# Nanobody design against ribosomal protein eL20

The target is the large ribosomal subunit protein eL20 from a Euryarchaeota archaeon.

Target sequence: MPMKVFRVKGTFPMGRSRKQPFEKEIAAEDEARAREILMSDLGSKHGAPRRRITIASVEEVSPAEVTSSLARAKAGIE

Starting nanobody, numbered sequentially rather than by an antibody scheme: QVQLVESGGGLVQAGGSLRLSCAASGRTSNIYLMGWFRQAPGKERDIVAAILWASGNPYYADSVKGRFTISRDNAKNTVYLQMNSLKPEDTAVYYCNAVTYNPRTGELSGSWGQGTQVTVSS

Folding the sequences together gives this model.
Amino acid sequence: MPMKVFRVKGTFPMGRSRKQPFEKEIAAEDEARAREILMSDLGSKHGAPRRRITIASVEEVSPAEVTSSLARAKAGIE
Amino acid sequence: QVQLVESGGGLVQAGGSLRLSCAASGRTSNIYLMGWFRQAPGKERDIVAAILWASGNPYYADSVKGRFTISRDNAKNTVYLQMNSLKPEDTAVYYCNAVTYNPRTGELSGSWGQGTQVTVSS
Repeated sequence: MPMKVFRVKGTFPMGRSRKQPFEKEIAAEDEARAREILMSDLGSKHGAPRRRITIASVEEVSPAEVTSSLARAKAGIE
Repeated sequence: QVQLVESGGGLVQAGGSLRLSCAASGRTSNIYLMGWFRQAPGKERDIVAAILWASGNPYYADSVKGRFTISRDNAKNTVYLQMNSLKPEDTAVYYCNAVTYNPRTGELSGSWGQGTQVTVSS
């Protein structure tokens, strides 16, 4: 099964009433799997329950954009 | 952790050809893509070409379309860049790039080679 890269954006709860935005690129075979991986990661790293995670968008990222994004992140450029 | 070793750079006259190779070693079981970037002095590192590892589907920057060909050998974990009709503006250090992923977590990782110099004289 060919892997794709998805950019997932949304929010999760952080602290009392704060909603923390997130944006993450995830390798997965489809959108449903990307959402599942993201929800498990946020639960594991931030203690965010699945029902309190809001996903605003899931978009497939082109191969060229994947490499450019990683190159900029490594160089410390936002 | 993926280690990348480039080869094939050098000095060539305008209109000439070069073939770059990049061999990946280490944790190579989940390569998403490999590709080539180049950086001229005082400029940012720009994409040249990339190839999706599983399908072999290529991508090219507009400036090299029709002149450069990217290919890969899955068995050797090696990507190639055939550069034809070279121009002085192709002069740069060419860097191999590999993007790998964790199949469990979807996390992406990028690795870079040390670079190989390509110099095109007029």

All structures and changes in binding described here are computed predictions, not laboratory measurements.

## CDR3 and the neighbouring loops

Design 1 puts T105→Y/S109→K into the starting sequence, which serves as the first parent. By the model, it is about as likely to bind as before. In CDR3, T105 only grazes target I26 and I37, and the tyrosine merely grazes I37. Neither serine nor lysine at 109 holds a lasting contact, so both positions appear peripheral. The parent is kept.

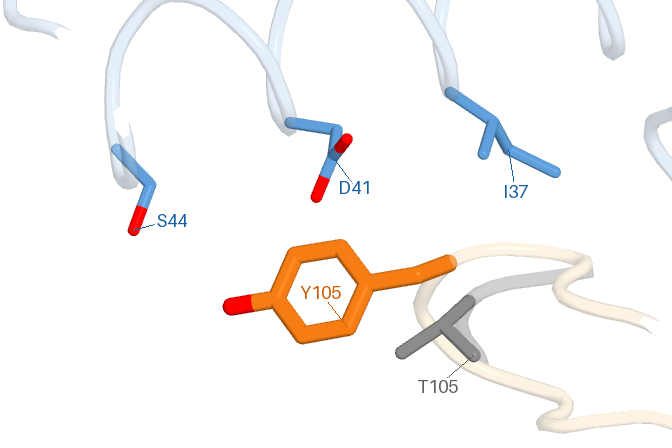
T105→Y beside target I37, D41 and S44, with the old side chain gray, the new one orange and target residues blue. In every panel, a dashed line is a polar contact in that particular model; only those that persist from model to model count as bonds in the text.

Design 2, L52→G/Y101→I, is less likely to bind, according to the model. In the parent, L52 of CDR2 rests against target P63, and the ring of Y101 in CDR3 covers target M3 and A27. Glycine removes the first side chain, while isoleucine shortens the second. The model cannot place this nanobody reliably, and either loss of nonpolar surface could be responsible.

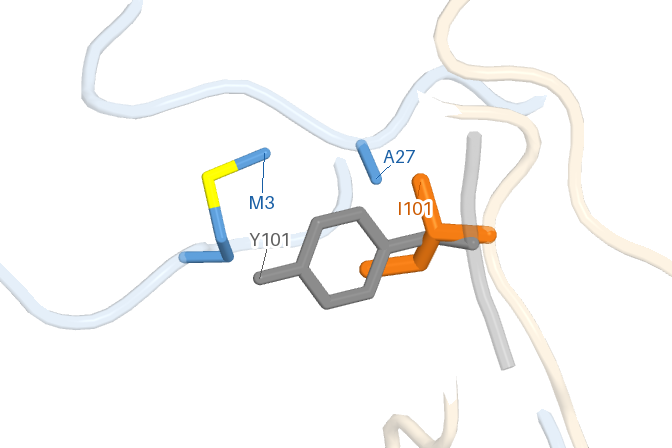
Y101→I with target M3 and A27.

With Y59→F/Y101→R, design 3 has a much lower predicted chance of binding. The complex is too uncertain to supply new contacts. Y59 in CDR2 has no regular partner in the parent and loses only a hydroxyl. Suspicion therefore falls on R101, which would bring a charge to the nonpolar target residues M3 and A27.

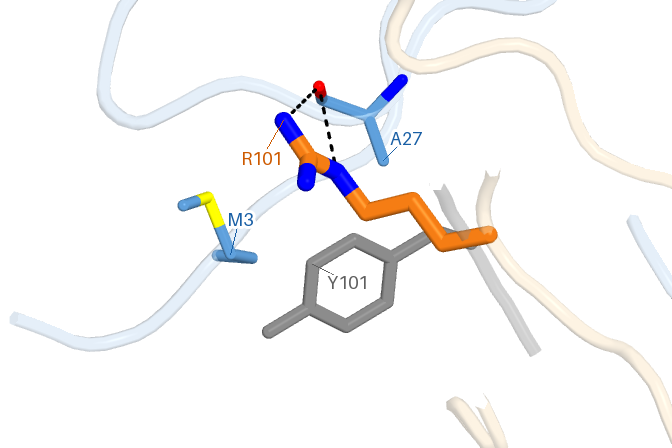
Y101→R with target M3 and A27.

Design 4 carries Y32→W/G106→W, and the model finds it less likely to bind. Y32 in CDR1 lies against target K4, V5 and V66, while the backbone of G106 in CDR3 hydrogen-bonds to that of target A27 in a strand. No dependable arrangement emerges with the tryptophans. Their bulk may disturb either site, and the starting sequence remains the parent.

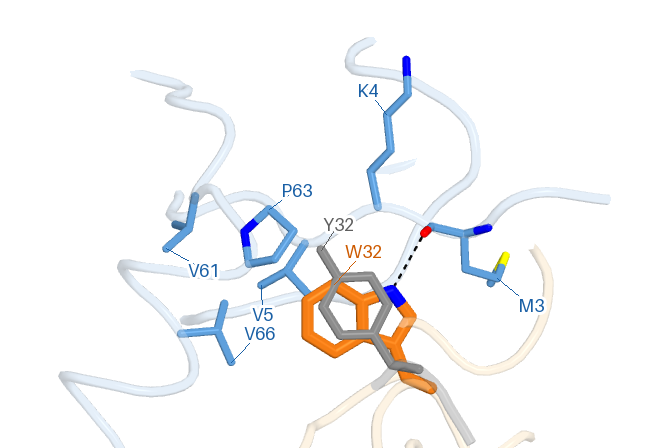
Y32→W among target M3, K4, V5, P63 and V66.

## CDR3 between strands and helices

Design 5, T105→M/G110→V, leaves the predicted likelihood of binding essentially unchanged. M105 only brushes target I37. G110 in CDR3 hardly reaches target L70, whereas valine sits against both L70 and K74 on a helix. Binder R104 also gains a backbone hydrogen bond to target R33. These additions bring no clear benefit here, and the pair is not retained.

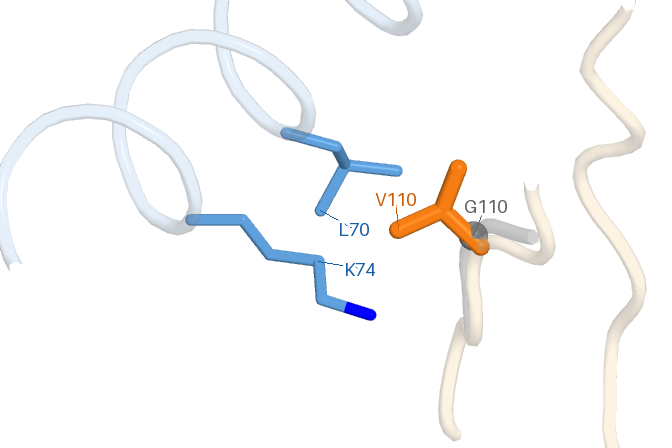
G110→V beside target L70 and K74.

For design 6, Y32→I/L108→Y, the model makes binding far less likely. The parent's L108, in CDR3, nestles against target strand residues V5 and E25. A tyrosine may be too large for that space, while isoleucine at 32 gives up the ring that meets target K4, V5 and V66. Without a trustworthy structure, the two effects cannot be separated.

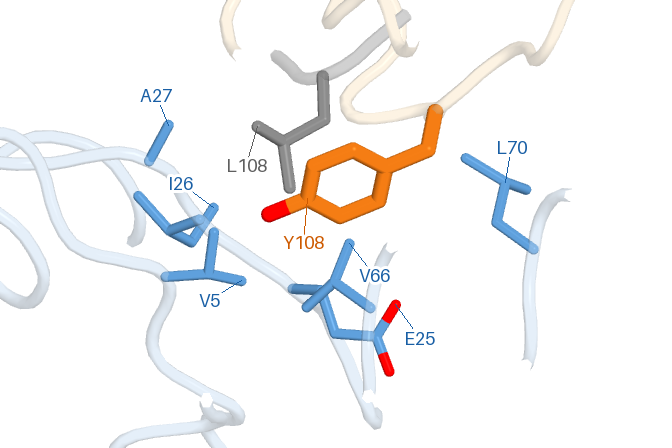
L108→Y among target V5, E25, I26, A27 and L70.

Design 7 introduces N97→M/G110→D and is, by the model, neither more nor less likely to bind. At the base of CDR3, methionine turns a faint contact with target T67 into a full one, and D110 lies against target L70 and K74. Meanwhile, binder I47 loses target A64 and binder L108 loses target E25. Gains and losses may cancel, and the parent stands.

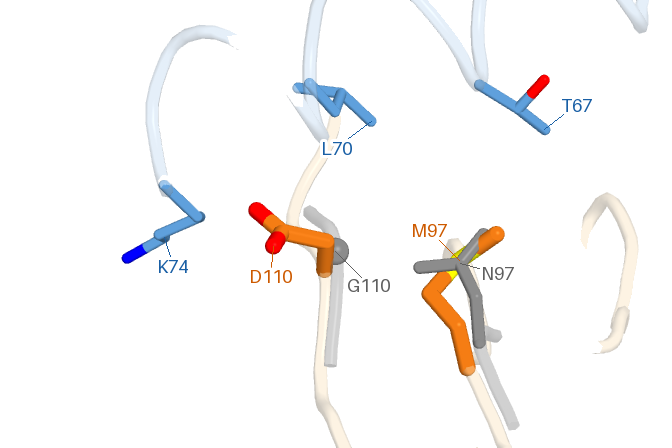
G110→D and N97→M with target T67, L70 and K74.

R104→L/S109→H gives design 8 roughly the parent's predicted chance of binding. R104 in CDR3 only skims target R33 and I37. L104 hydrogen-bonds to R33 through its backbone, which requires no particular side chain, and H109 finds no more of a partner than serine does. Neither mutation is carried forward.

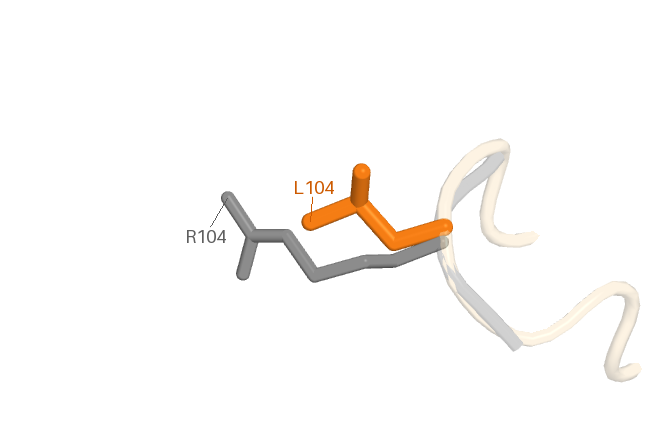
R104→L, with no target residue near enough to be drawn.

Design 9 combines Y101→I/G106→V, and binding becomes less likely in the model. Both mutations alter residues that meet target A27, one through its ring and the other through its backbone. Isoleucine and valine branch close to the main chain and may restrict the shape of CDR3 there. This is conjecture, since the nanobody's position is unresolved.

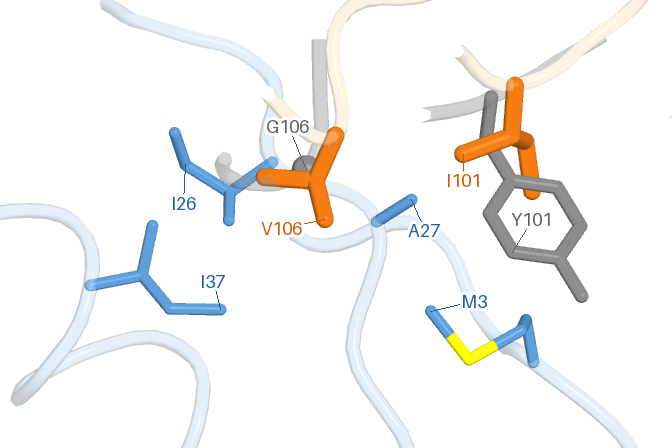
G106→V and Y101→I with target M3, I26, A27 and I37.

In design 10, V99→G/L108→F, the modelled chance of binding drops sharply. Glycine removes the CDR3 side chain that touches target L70, and phenylalanine puts a ring where leucine meets target V5 and E25. No reliable complex results. The parallel with design 6 suggests that position 108 takes aromatic rings poorly, although each has come with another mutation.

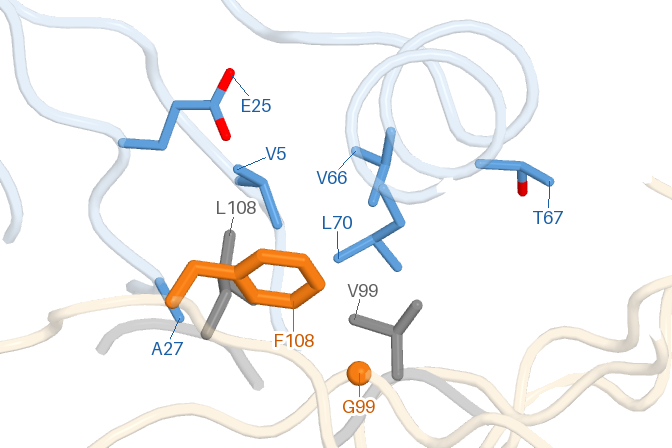
L108→F and V99→G with target V5, E25, V66, T67 and L70.

Design 11, L108→I/G110→V, is more likely to bind, by the model. I108 keeps leucine's contacts with target V5 and E25 and adds A27 and K74, linking the strands to a helix. Where glycine hardly touches the target, V110 meets target A71 and K74. In the framework, binder D46 forms a salt bridge with target R72, and the backbone of binder R45 hydrogen-bonds to the same arginine.

The nanobody seems to shift along the helix: its L33 trades target P63 for V66, its I47 leaves A64, and its V99 leaves L70. Since G110→V brings no gain in design 5, the benefit plausibly depends on isoleucine or on the pair together. This design becomes the parent.

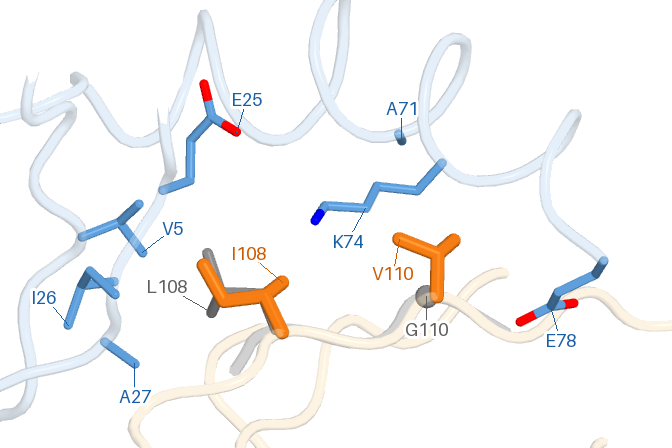
L108→I and G110→V with target V5, E25, A27, A71 and K74.

## The helical face and the strand at target A27

Design 12 adds Y59→F/V99→I, with no appreciable change in how likely the model thinks it is to bind. Y59 now touches target P63, and phenylalanine extends this to A64 and T67. I99, like valine, meets target V66. Binder F37 and V110 gain target A71 and L70, respectively, but binder L33 and A50 lose V66 and T67. Contacts seem merely redistributed, and design 11 remains the parent.

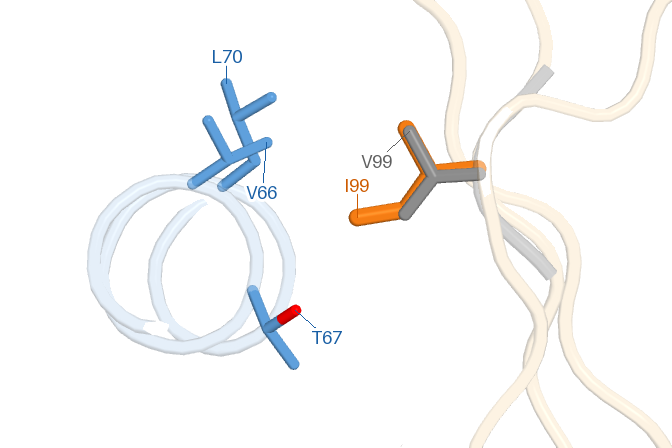
V99→I beside target V66, T67 and L70.

The model rates design 13, L52→N/G106→N, far less likely to bind. Asparagine replaces the leucine on target P63 with a polar group poorly matched to a proline ring. It also adds a side chain to the glycine that pairs with target A27. Either could be costly, and the predicted complex is too doubtful to show which.

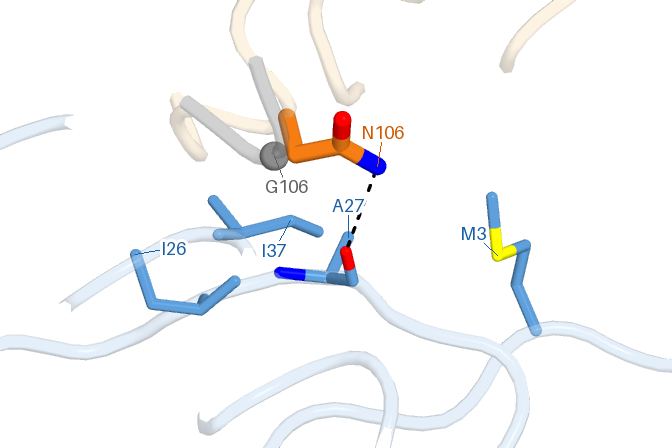
G106→N with target M3, I26, A27 and I37.

Design 14, N102→H/V110→G, lowers the predicted likelihood of binding. Position 102 in CDR3 makes no persistent contact with either side chain. Restoring glycine at 110 gives up target A71 and K74 for a glancing touch on L70, and the bonds from binder R45 and D46 to target R72 disappear. Despite some new contacts elsewhere, the result suggests that V110 matters alongside I108.

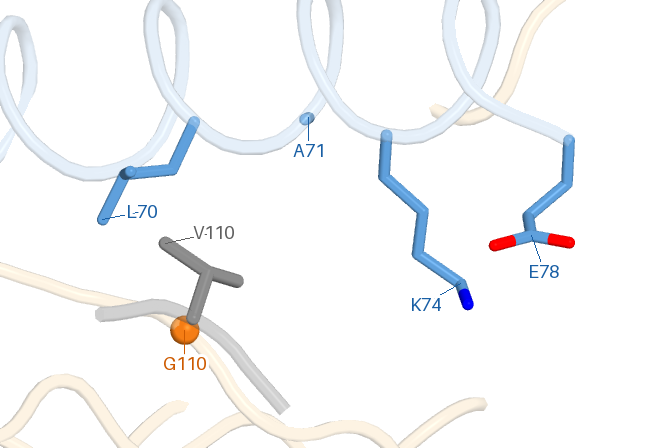
V110→G with target L70, A71, K74 and E78.

With Y32→W/G106→Y, design 15 is also less likely to bind in the model. W32 keeps target V5 and V66, adds M3 and P63, and hydrogen-bonds to the M3 backbone. Y106 preserves the backbone bond to target A27 while leaning on M3, A27 and I37, and binder E107 gains a salt bridge with target K24. However, binder L33 exchanges target V66 and T67 for P63, and binder R45 loses its bond to target R72. The rings may gain local contacts at the expense of the fit along the helix.

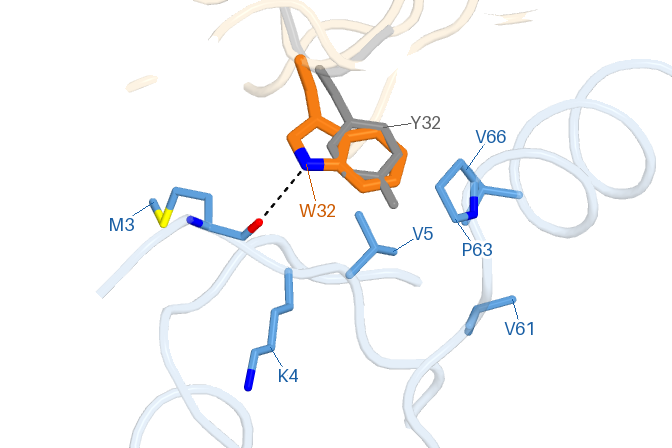
Y32→W among target M3, V5, P63 and V66.

Design 16 pairs V99→I/G106→N, and its chance of binding falls, by the model. I99 still meets target V66. N106 retains the backbone bond to target A27, adds a side-chain bond to that backbone, and touches I37. Binder E107 pairs with target K24 but also approaches the like-charged D41, while binder L33 loses target V66. Because design 12 tolerates V99→I, asparagine is the likelier cause, perhaps by repositioning the loop. The parent is unchanged.

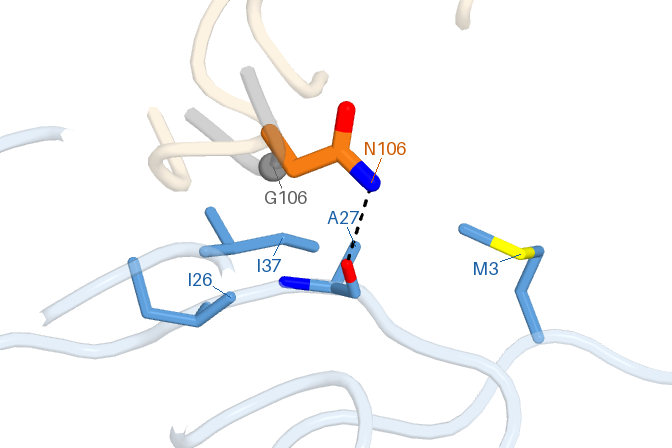
G106→N near target M3, I26, A27 and I37.

For design 17, L33→A/R104→G, the model judges binding more likely. L33 in CDR1 presses on target V66 and T67, whereas alanine only grazes T67. G104, like arginine, skims target R33 and I37. Framework residues F37 and I47 of the binder now reach target S68, although binder V99 loosens from target V66. A smaller residue at 33 may let the framework settle against the helix, but the contacts do not establish which mutation helps. Both pass into the new parent.

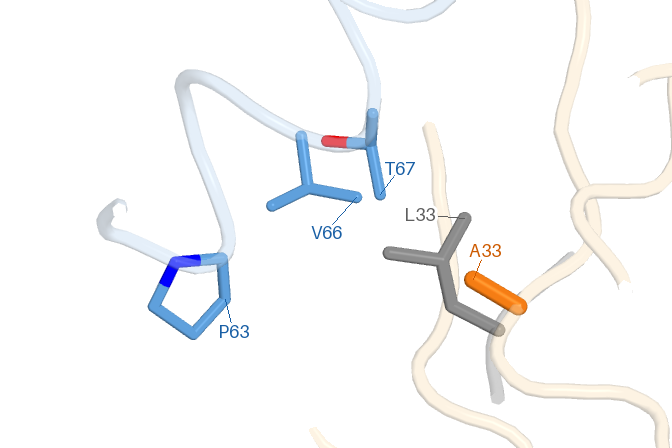
L33→A beside target P63, V66 and T67.

Design 18, G106→Y/I108→F, is much less likely to bind, according to the model. Y106 touches target I37, but the backbone bond to target A27 is gone. F108 keeps target V5 and E25 and exchanges K74 for L70. Binder Y32 and Y101 also lose target V66 and M3, respectively. New contacts elsewhere, including the salt bridge from binder E107 to target K24, do not compensate. The two rings probably push CDR3 out of its fit against the strand, and design 17 is kept.

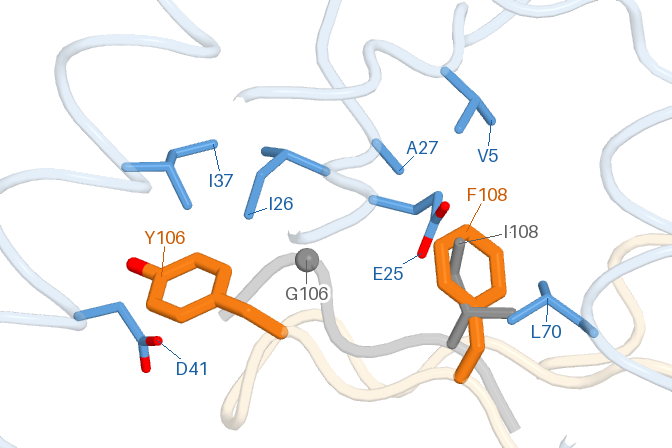
I108→F and G106→Y with target V5, E25, A27, I37 and L70.

Design 19 carries V99→I/Y101→M and comes out more likely to bind in the model. V99 only brushes target V66 and A71, while the longer isoleucine rests on V66, T67 and A71. M101 keeps target A27 and exchanges M3 for V5, which binder Y32 releases. Binder P103 takes over target M3, binder I108 adds I26, and the backbone of binder G104 bonds to target R33.

Flexible, unbranched methionine may let CDR3 settle in a way that isoleucine or charged arginine at 101 would not. V99→I brings no gain in designs 12 and 16, so it may need this methionine or the room left by A33. Both mutations are retained.

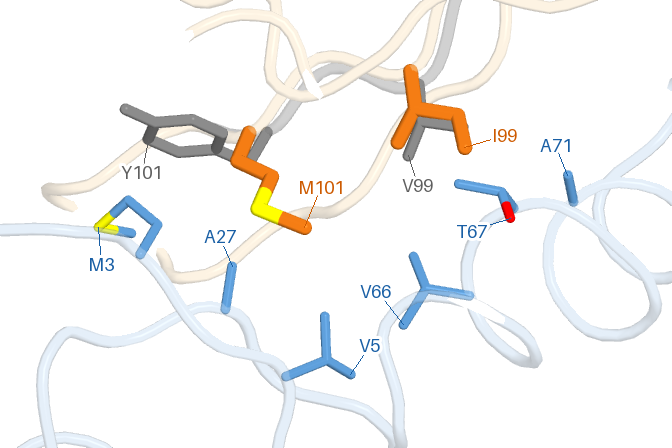
Y101→M and V99→I with target M3, V5, A27, V66, T67 and A71.

## The interface as a whole

Design 19 is the best overall, carrying L33→A/V99→I/Y101→M/R104→G/L108→I/G110→V. By the model, it is far more likely to bind than the starting nanobody, and its interface is predicted with confidence.

Final sequence: QVQLVESGGGLVQAGGSLRLSCAASGRTSNIYAMGWFRQAPGKERDIVAAILWASGNPYYADSVKGRFTISRDNAKNTVYLQMNSLKPEDTAVYYCNAITMNPGTGEISVSWGQGTQVTVSS

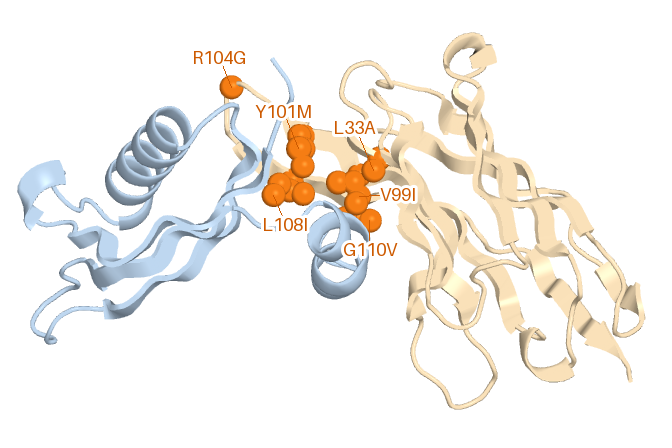
The whole final complex, with the target pale blue, the binder pale orange and side chains that differ from the start shown as orange spheres.

Against the target's strands, the predictions favor moderately sized nonpolar side chains in CDR3: methionine at 101 on target V5 and A27, and isoleucine at 108 spanning V5, E25 to A27, and K74. Between them, glycine at 106 suits the backbone pairing with target A27.

Along the helical face, they favor isoleucine at 99 and valine at 110 to cover target V66, T67, A71 and K74. Binder Y32 rests on target V66, L52 and Y59 on P63, and F37 and I47 on S68, while the acidic D46 pairs with target R72. Small residues at binder 33 and 104 are favored as a pair, and the substitutions tried at 105 and 109 appear to matter little.

The predictions argue against any of the tested replacements for binder G106, aromatic rings at 108, arginine or isoleucine at 101, and glycine or asparagine at 52. Because mutations come in pairs, each warning is an inference. Overall, the model favors side chains that let the nanobody meet strands and helix together over larger ones that add contacts at a single site.